Antibody Fv variants against a Micromonosporaceae anti-sigma factor antagonist

The starting design was an antibody Fv that sat across a largely helical face of its target, an anti-sigma factor antagonist from Micromonosporaceae. All structures and outcomes here are computed predictions, untested by experiment.

Target: MTLSITTSTLADGAVEVSPRGEIDVENAYEIREAVATQLSSGSPVRIELNMRHVTFIDSVGISALVAAFQLAGVSGVKLVVTRPSRFAHRQLWVTGLLGLFGNPQPFDEETVTA

Starting design: VH: QVQLVQSGAEVKKPGASVKVSCKASGYTFTNNLMHWVRQAPGQGLEWMGYILIGVGFTKYHQNFKDRVTMTRDTSISTAYMELSRLRSDDTAVYYCARESLSRSGEAGLDYWGQGTTVTVSS VL: DIVMSQSPSSLSASVGDRVTITCKSSQSLDDYDGDDAYLAWYQQKPGKSPKLLIYWGSYRASGVPDRFSGSGSGTDFTLTISSLQPEDFATYYCQQFVETITFGQGTKLEIK

Structure prediction before any mutation:
Amino acid sequence: MTLSITTSTLADGAVEVSPRGEIDVENAYEIREAVATQLSSGSPVRIELNMRHVTFIDSVGISALVAAFQLAGVSGVKLVVTRPSRFAHRQLWVTGLLGLFGNPQPFDEETVTA
Amino acid sequence: QVQLVQSGAEVKKPGASVKVSCKASGYTFTNNLMHWVRQAPGQGLEWMGYILIGVGFTKYHQNFKDRVTMTRDTSISTAYMELSRLRSDDTAVYYCARESLSRSGEAGLDYWGQGTTVTVSS
Amino acid sequence: DIVMSQSPSSLSASVGDRVTITCKSSQSLDDYDGDDAYLAWYQQKPGKSPKLLIYWGSYRASGVPDRFSGSGSGTDFTLTISSLQPEDFATYYCQQFVETITFGQGTKLEIK
Repeated sequence: MTLSITTSTLADGAVEVSPRGEIDVENAYEIREAVATQLSSGSPVRIELNMRHVTFIDSVGISALVAAFQLAGVSGVKLVVTRPSRFAHRQLWVTGLLGLFGNPQPFDEETVTA
Repeated sequence: QVQLVQSGAEVKKPGASVKVSCKASGYTFTNNLMHWVRQAPGQGLEWMGYILIGVGFTKYHQNFKDRVTMTRDTSISTAYMELSRLRSDDTAVYYCARESLSRSGEAGLDYWGQGTTVTVSS
Repeated sequence: DIVMSQSPSSLSASVGDRVTITCKSSQSLDDYDGDDAYLAWYQQKPGKSPKLLIYWGSYRASGVPDRFSGSGSGTDFTLTISSLQPEDFATYYCQQFVETITFGQGTKLEIK
């Protein structure tokens, strides 16, 4: 299994969706479904997509992130990316989508405790 | 084997619209971005925008934002660029160009269509 | 938009010459860790579509000969052709892909 997704509720009522691994054609739909589940089961003040553990994402994965953003927008919920890994940040940067997702700062994997 | 085939040349009057098509083959159409770039006679390349084929999301350059619409039909692997309220300075060759972010793809605009000449004259 | 300025606008050279073309950007094109740059180079022959030569500042695209190399960082970038061949006479464009895409105005390389 190349992708796992965890979800948690933050103190301010935001929901954090945290994918781990590689996002490609085989699993990209899981991102949108995880967001859809949170929107249907509650009223999050926003959705934070924590991408610190995303090691690969292609254009199918990028499309899934945009679809999730648009889906949240239909419900009036803002979706942002937080703590993108170096790779995830590069892919958002090269596609010009950093601004769409809240201008996230890149996360340095070297500071993560072993 | 990757191929982008564009629709034929167009002659238009000022104020009209043009819709250029770009049919893709040799790769998974929905897994890529499609850019549109134009080149006026004797001039350089000018980026117009892109579409994320899988979701239909578009990003347009500020200079075209009010006049351009980029769409696709995934059932026939075809992207479209429509430019409205044409002016004589819209006379150019219009290219579609693929950007692949796949694991095996190169960054940048790695495959280009043959170009579509659009002439706008009164 | 990030402005991309190429120099020279044109140059004449002979087969076998070493040629350099420069590209300056109005802002840094460096990746946040400084290893790569969001810059590509294209070759375009008359009546033909552009062809990708270099991406990420220095990586040769598939099928591009070893004589083509890209270098530079920050705002200053160079395309080098180490030994010019007859098929290399063309117009060359640099292109940034930070947020939006802009191209340099082009450099026409002609036979001396």

With each chain numbered sequentially, heavy Leu52, Val55 and Phe57 in CDR-H2 covered a hydrophobic patch around target Val66, while heavy Tyr50 and Lys59 hydrogen-bonded to the target backbone at Thr95 and Gly96. Heavy Arg103 paired with target Glu22. The light chain gathered around target Trp93 and Val94, and light Asp31 and Asp36 formed salt bridges with target Arg90. Each round mutated the template, meaning the best design so far.

Round 1. Leucine in place of heavy Phe57 was predicted to bind worse than the template. The ring had rested on target Val66, Leu97 and Leu100, and the variant could not be placed reliably. Leucine is also hydrophobic, so the patch probably needed the ring's reach and breadth.

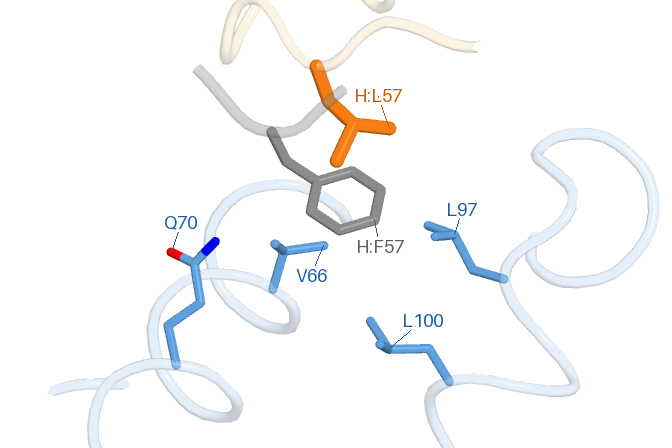
Leucine (new, orange) in place of heavy Phe57 (old, gray), with target Val66, Gln70, Leu97 and Leu100 (blue). Here and below, any dashes link polar atoms that lie close in one sampled model; the text follows the consensus of the predictions, so the two can differ.

Round 2. With isoleucine in place of light Asp31, predicted binding was severely impaired. This CDR-L1 aspartate had paired with target Arg90, and no trustworthy pose emerged for the variant. The lost charge, a greasy side chain in an acidic loop, or both may have been responsible.

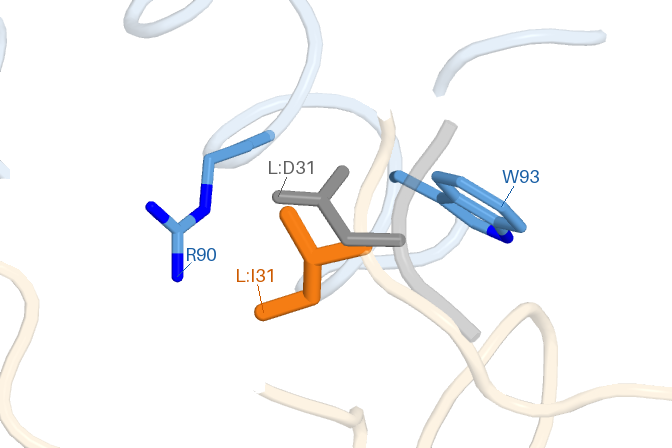
Isoleucine in place of light Asp31, overlaid on the template pose beside target Arg90 and Trp93.

Round 3. The variant with histidine in place of heavy Tyr50 was predicted to bind worse. Tyrosine had lain against target Thr95 and hydrogen-bonded to its backbone. The shorter histidine plausibly could not span that gap, though the variant's pose was too uncertain to tell.

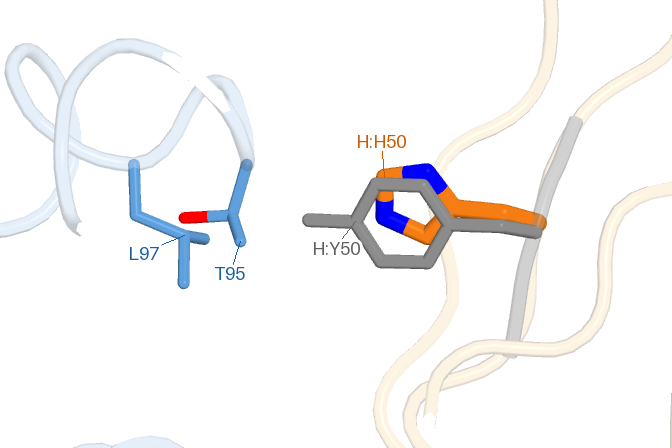
Histidine in place of heavy Tyr50, overlaid on the template pose beside target Thr95 and Leu97.

Round 4. Glutamate in place of heavy Val55 made a far worse predicted binder than the template. Valine had nestled against target Ser63, Val66 and Ala67. The variant had no dependable pose, but burying a carboxylate on this uncharged stretch of helix would presumably be costly.

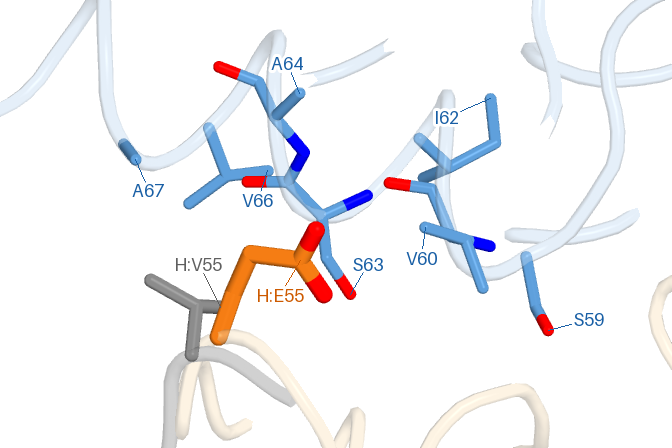
Glutamate in place of heavy Val55, overlaid on the template pose beside target Ser63, Val66 and Ala67.

Round 5. Valine in place of heavy Phe57 came out far worse than the template in predicted binding. The model could not settle where this variant sat. Valine is shorter than leucine and fared worse, suggesting that covering target Val66, Leu97 and Leu100 depended on size.

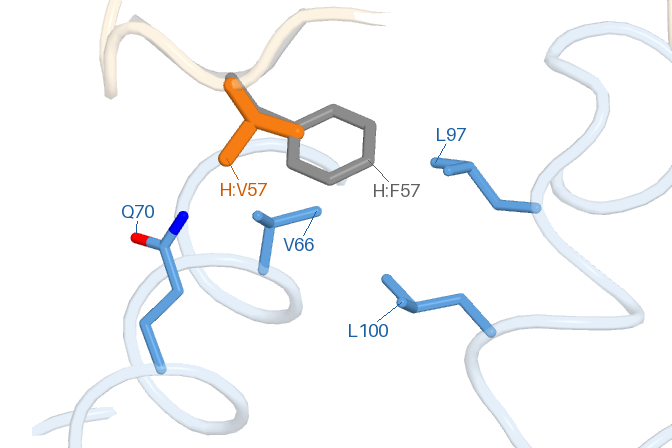
Valine in place of heavy Phe57, overlaid on the template pose beside target Val66, Leu97 and Leu100.

Round 6. With leucine in place of light Val98, modelled binding was impaired. The CDR-L3 valine had leaned on target Trp93. A longer side chain may have crowded the indole, although there was no reliable pose to check. The starting design remained the template.

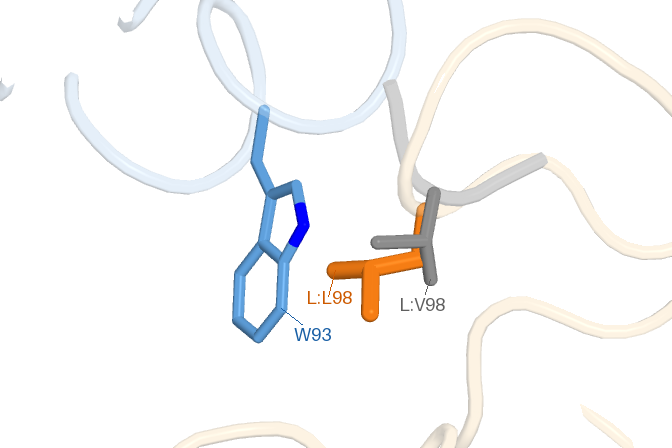
Leucine in place of light Val98, overlaid on the template pose beside target Trp93.

Round 7. The variant with phenylalanine in place of heavy Leu33 was predicted to bind far better. In CDR-H1, leucine had only grazed target Ser59 and Thr95, whereas the ring packed against both, apparently filling a gap between the two helices. This variant became the template.

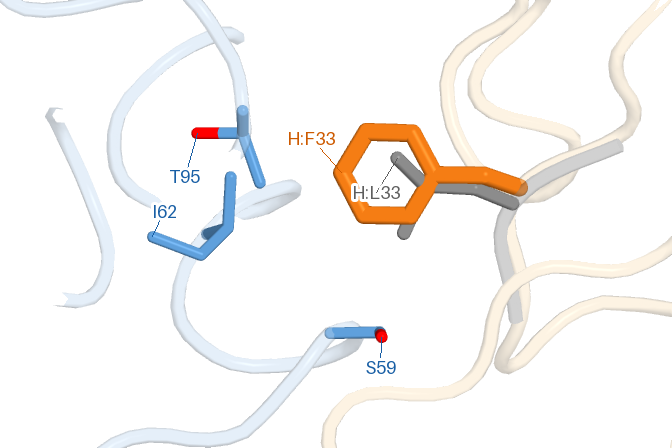
Phenylalanine in place of heavy Leu33, with target Ser59, Ile62 and Thr95.

Round 8. Histidine in place of heavy Asn31 gave about as good a predicted binder as the template. This CDR-H1 position kept target Val60 and traded a backbone hydrogen bond to target Ser59 for contact with target Val25. Heavy Leu101 gained target Asp58, while light Trp56 lost target Val94. The exchanges seemed to cancel, and the mutation was not kept.

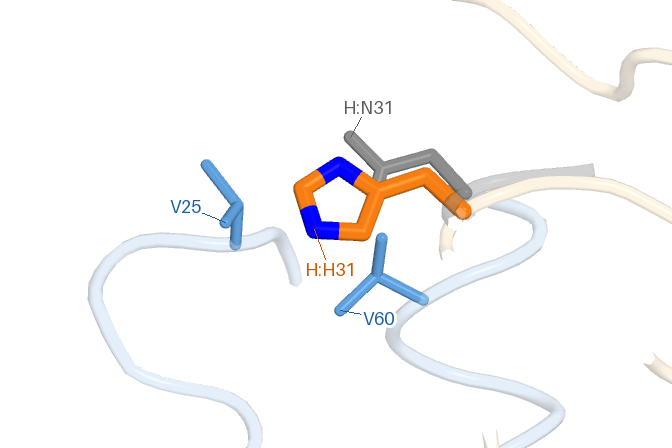
Histidine in place of heavy Asn31, with target Val25 and Val60.

Round 9. Glycine in place of light Val98 was predicted to bind better than the template. Valine's packing on target Trp93 dwindled to a glancing contact, and heavy Val55 lost target Val66. However, light Phe97 gained a backbone hydrogen bond to target Trp93, and light Glu99 bonded to the backbone of target Leu98. Less bulk and more flexibility probably let the loop settle, consistent with leucine's poor showing. Glycine was carried forward.

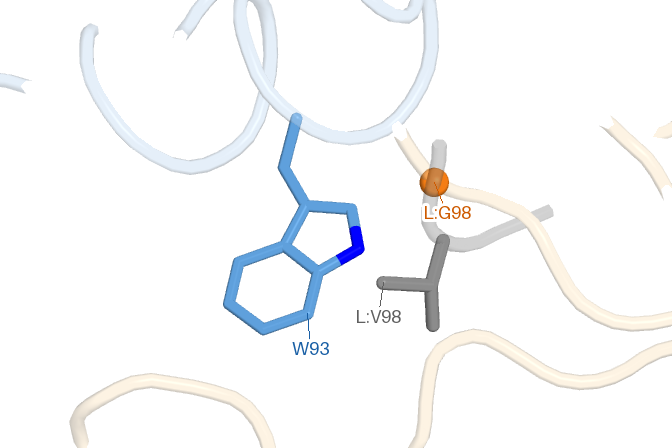
Glycine in place of light Val98, with target Trp93.

Round 10. With histidine in place of heavy Asn31, now on the glycine-bearing template, predicted binding was roughly preserved. Histidine again kept target Val60 and added target Val25. Light Asp31 lost its salt bridge to target Arg90, which hinted that the penalty in round 2 involved more than that bridge. The template stood.

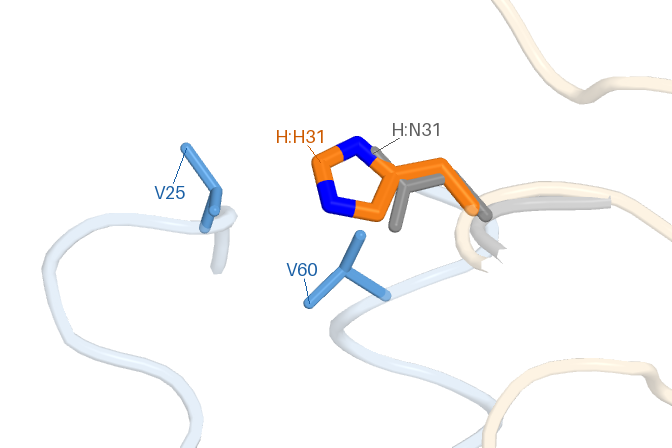
Histidine in place of heavy Asn31, beside target Val25 and Val60.

Round 11. The variant with aspartate in place of light Glu99 was predicted to bind about as well, and was not retained. Glutamate had hydrogen-bonded to the target backbone at Leu98 and Gly99; the shorter acid merely brushed target Gly96. Those bonds therefore seemed to contribute little.

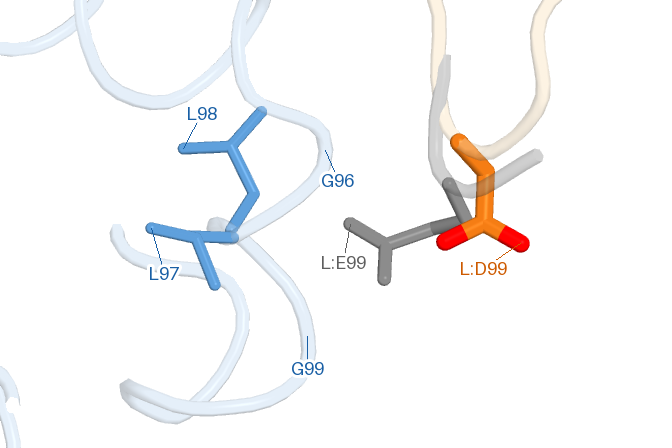
Aspartate in place of light Glu99, with target Gly96, Leu97, Leu98 and Gly99.

Round 12. Tyrosine in place of heavy Ser102 made a much worse predicted binder than the template. The CDR-H3 serine had scarcely reached target Phe56. Tyrosine made a backbone hydrogen bond to target Arg86 and lay against target Phe107 and Glu109, but with the antibody in a different pose. The original arrangement may have had no room for the ring.

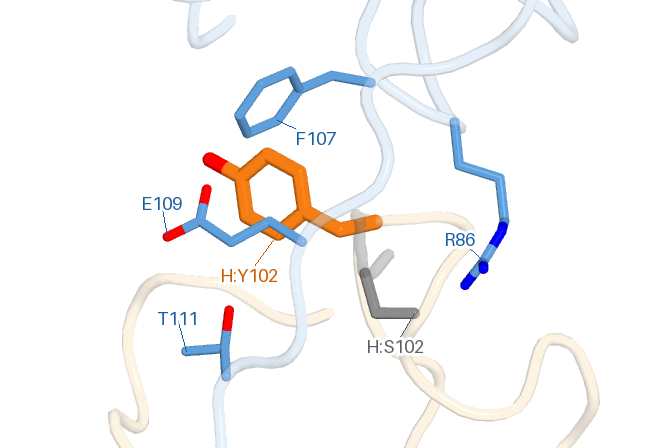
Tyrosine in place of heavy Ser102, with the template overlaid on the variant's pose beside target Arg86, Phe107 and Glu109.

Round 13. Phenylalanine in place of light Tyr38 was about equivalent to the template in predicted binding. The CDR-L1 ring still met target Arg90 and Trp93 but no longer Val94, so both that contact and the hydroxyl appeared dispensable. The template kept its tyrosine.

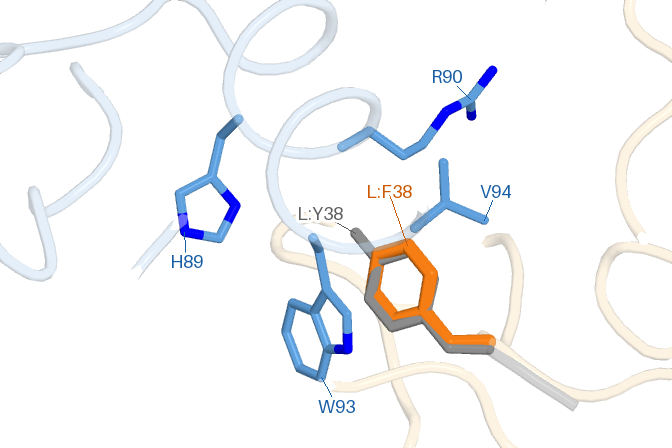
Phenylalanine in place of light Tyr38, with target Arg90, Trp93 and Val94.

Round 14. With tryptophan in place of light Tyr38, computed binding was impaired. Like phenylalanine, it kept target Arg90 and Trp93 and lost Val94, and light Asp35 even gained a salt bridge to target Arg86. The contacts did not explain the decline, though the larger ring may have fitted awkwardly.

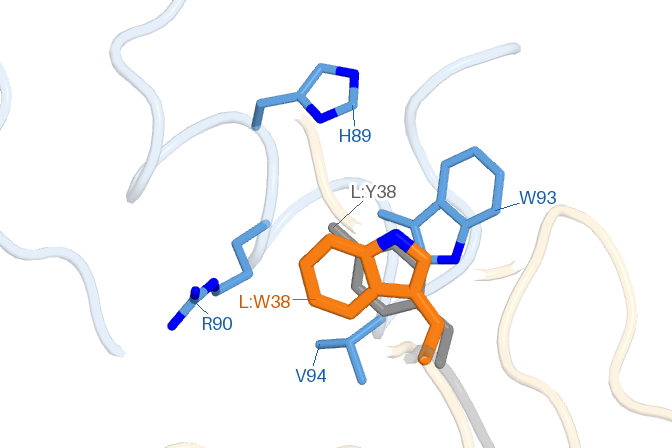
Tryptophan in place of light Tyr38, with target Arg90, Trp93 and Val94.

Round 15. The variant with serine in place of heavy Tyr50 was predicted to bind worse. Serine made no lasting target contact, forfeiting the hydrogen bond to the backbone of target Thr95, and heavy Leu101 exchanged target Thr95 for Gln91. As with histidine, insufficient reach was the likely problem.

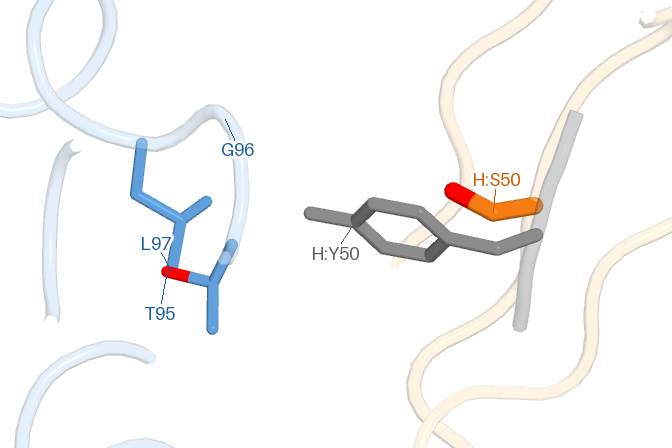
Serine in place of heavy Tyr50, with target Thr95, Gly96 and Leu97.

Round 16. Isoleucine in place of light Tyr32 gave a predicted binder on a par with the template. This CDR-L1 position retained target Arg86 and Pro106 and added His89, while heavy Leu101 gained a main-chain hydrogen bond with target Ser59. An aliphatic side chain apparently served as well as the ring, but was not carried forward.

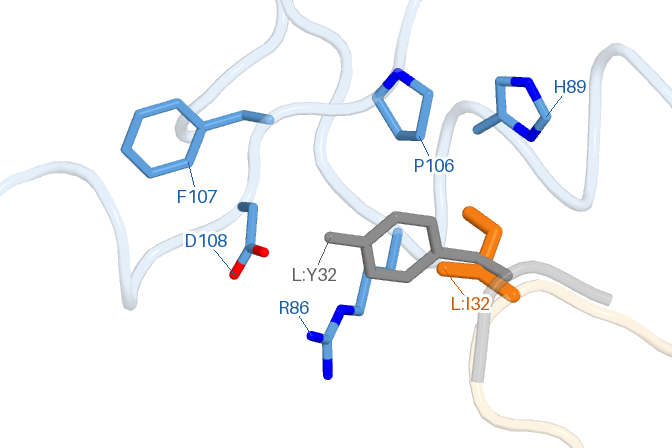
Isoleucine in place of light Tyr32, with target Arg86, His89 and Pro106.

Round 17. Phenylalanine in place of heavy Glu99 was predicted to bind better than the template, and was kept. The CDR-H3 glutamate had hardly touched target Val94, whereas the ring packed against target Val94 and Thr95, an uncharged surface that probably suited it better. Heavy Val55 regained target Val66. Heavy Leu101 gave up target Asp58 and Thr95 for packing on Gln91 and a main-chain hydrogen bond with Ser59.

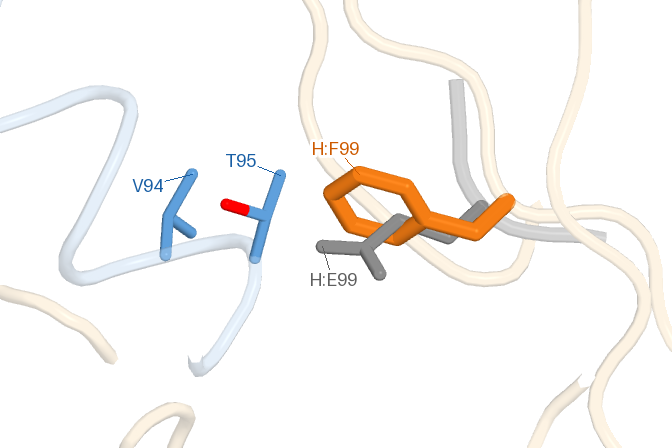
Phenylalanine in place of heavy Glu99, with target Val94 and Thr95.

The best design overall carried phenylalanine in place of both heavy Leu33 and heavy Glu99, and glycine in place of light Val98. Its interface was modelled with confidence, and it was predicted to bind far better than the start.

Final design: VH: QVQLVQSGAEVKKPGASVKVSCKASGYTFTNNFMHWVRQAPGQGLEWMGYILIGVGFTKYHQNFKDRVTMTRDTSISTAYMELSRLRSDDTAVYYCARFSLSRSGEAGLDYWGQGTTVTVSS VL: DIVMSQSPSSLSASVGDRVTITCKSSQSLDDYDGDDAYLAWYQQKPGKSPKLLIYWGSYRASGVPDRFSGSGSGTDFTLTISSLQPEDFATYYCQQFGETITFGQGTKLEIK

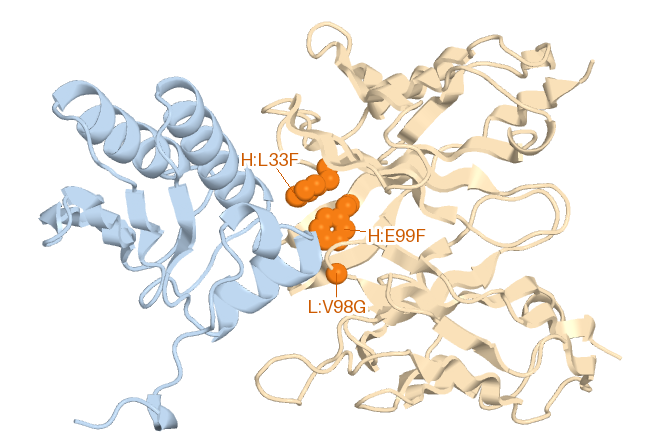
The final complex, with the target pale blue, the antibody pale orange and the mutated positions as orange spheres.

Against this target, the predictions favor broad hydrophobic coverage: phenylalanines at heavy 33 and 99 around target Val94 and Thr95, and phenylalanine at heavy 57 with a small nonpolar residue at heavy 55 around target Val66. They also favor tyrosine at heavy 50 to reach the target backbone, glycine at light 98 beside target Trp93, and tyrosine or phenylalanine at light 38. Around this core, light Asp31, Asp33 and Asp36 faced target Arg86 and Arg90, and heavy Arg103 faced target Glu22 and Asp24, although of these only light Asp31 was varied. Heavy 31, light 32 and light 99 tolerated the substitutions tried. The predictions argue against shortening heavy 50 or 57, putting an acid at heavy 55 or a hydrophobic residue at light 31, and adding bulk at heavy 102, light 38 or light 98.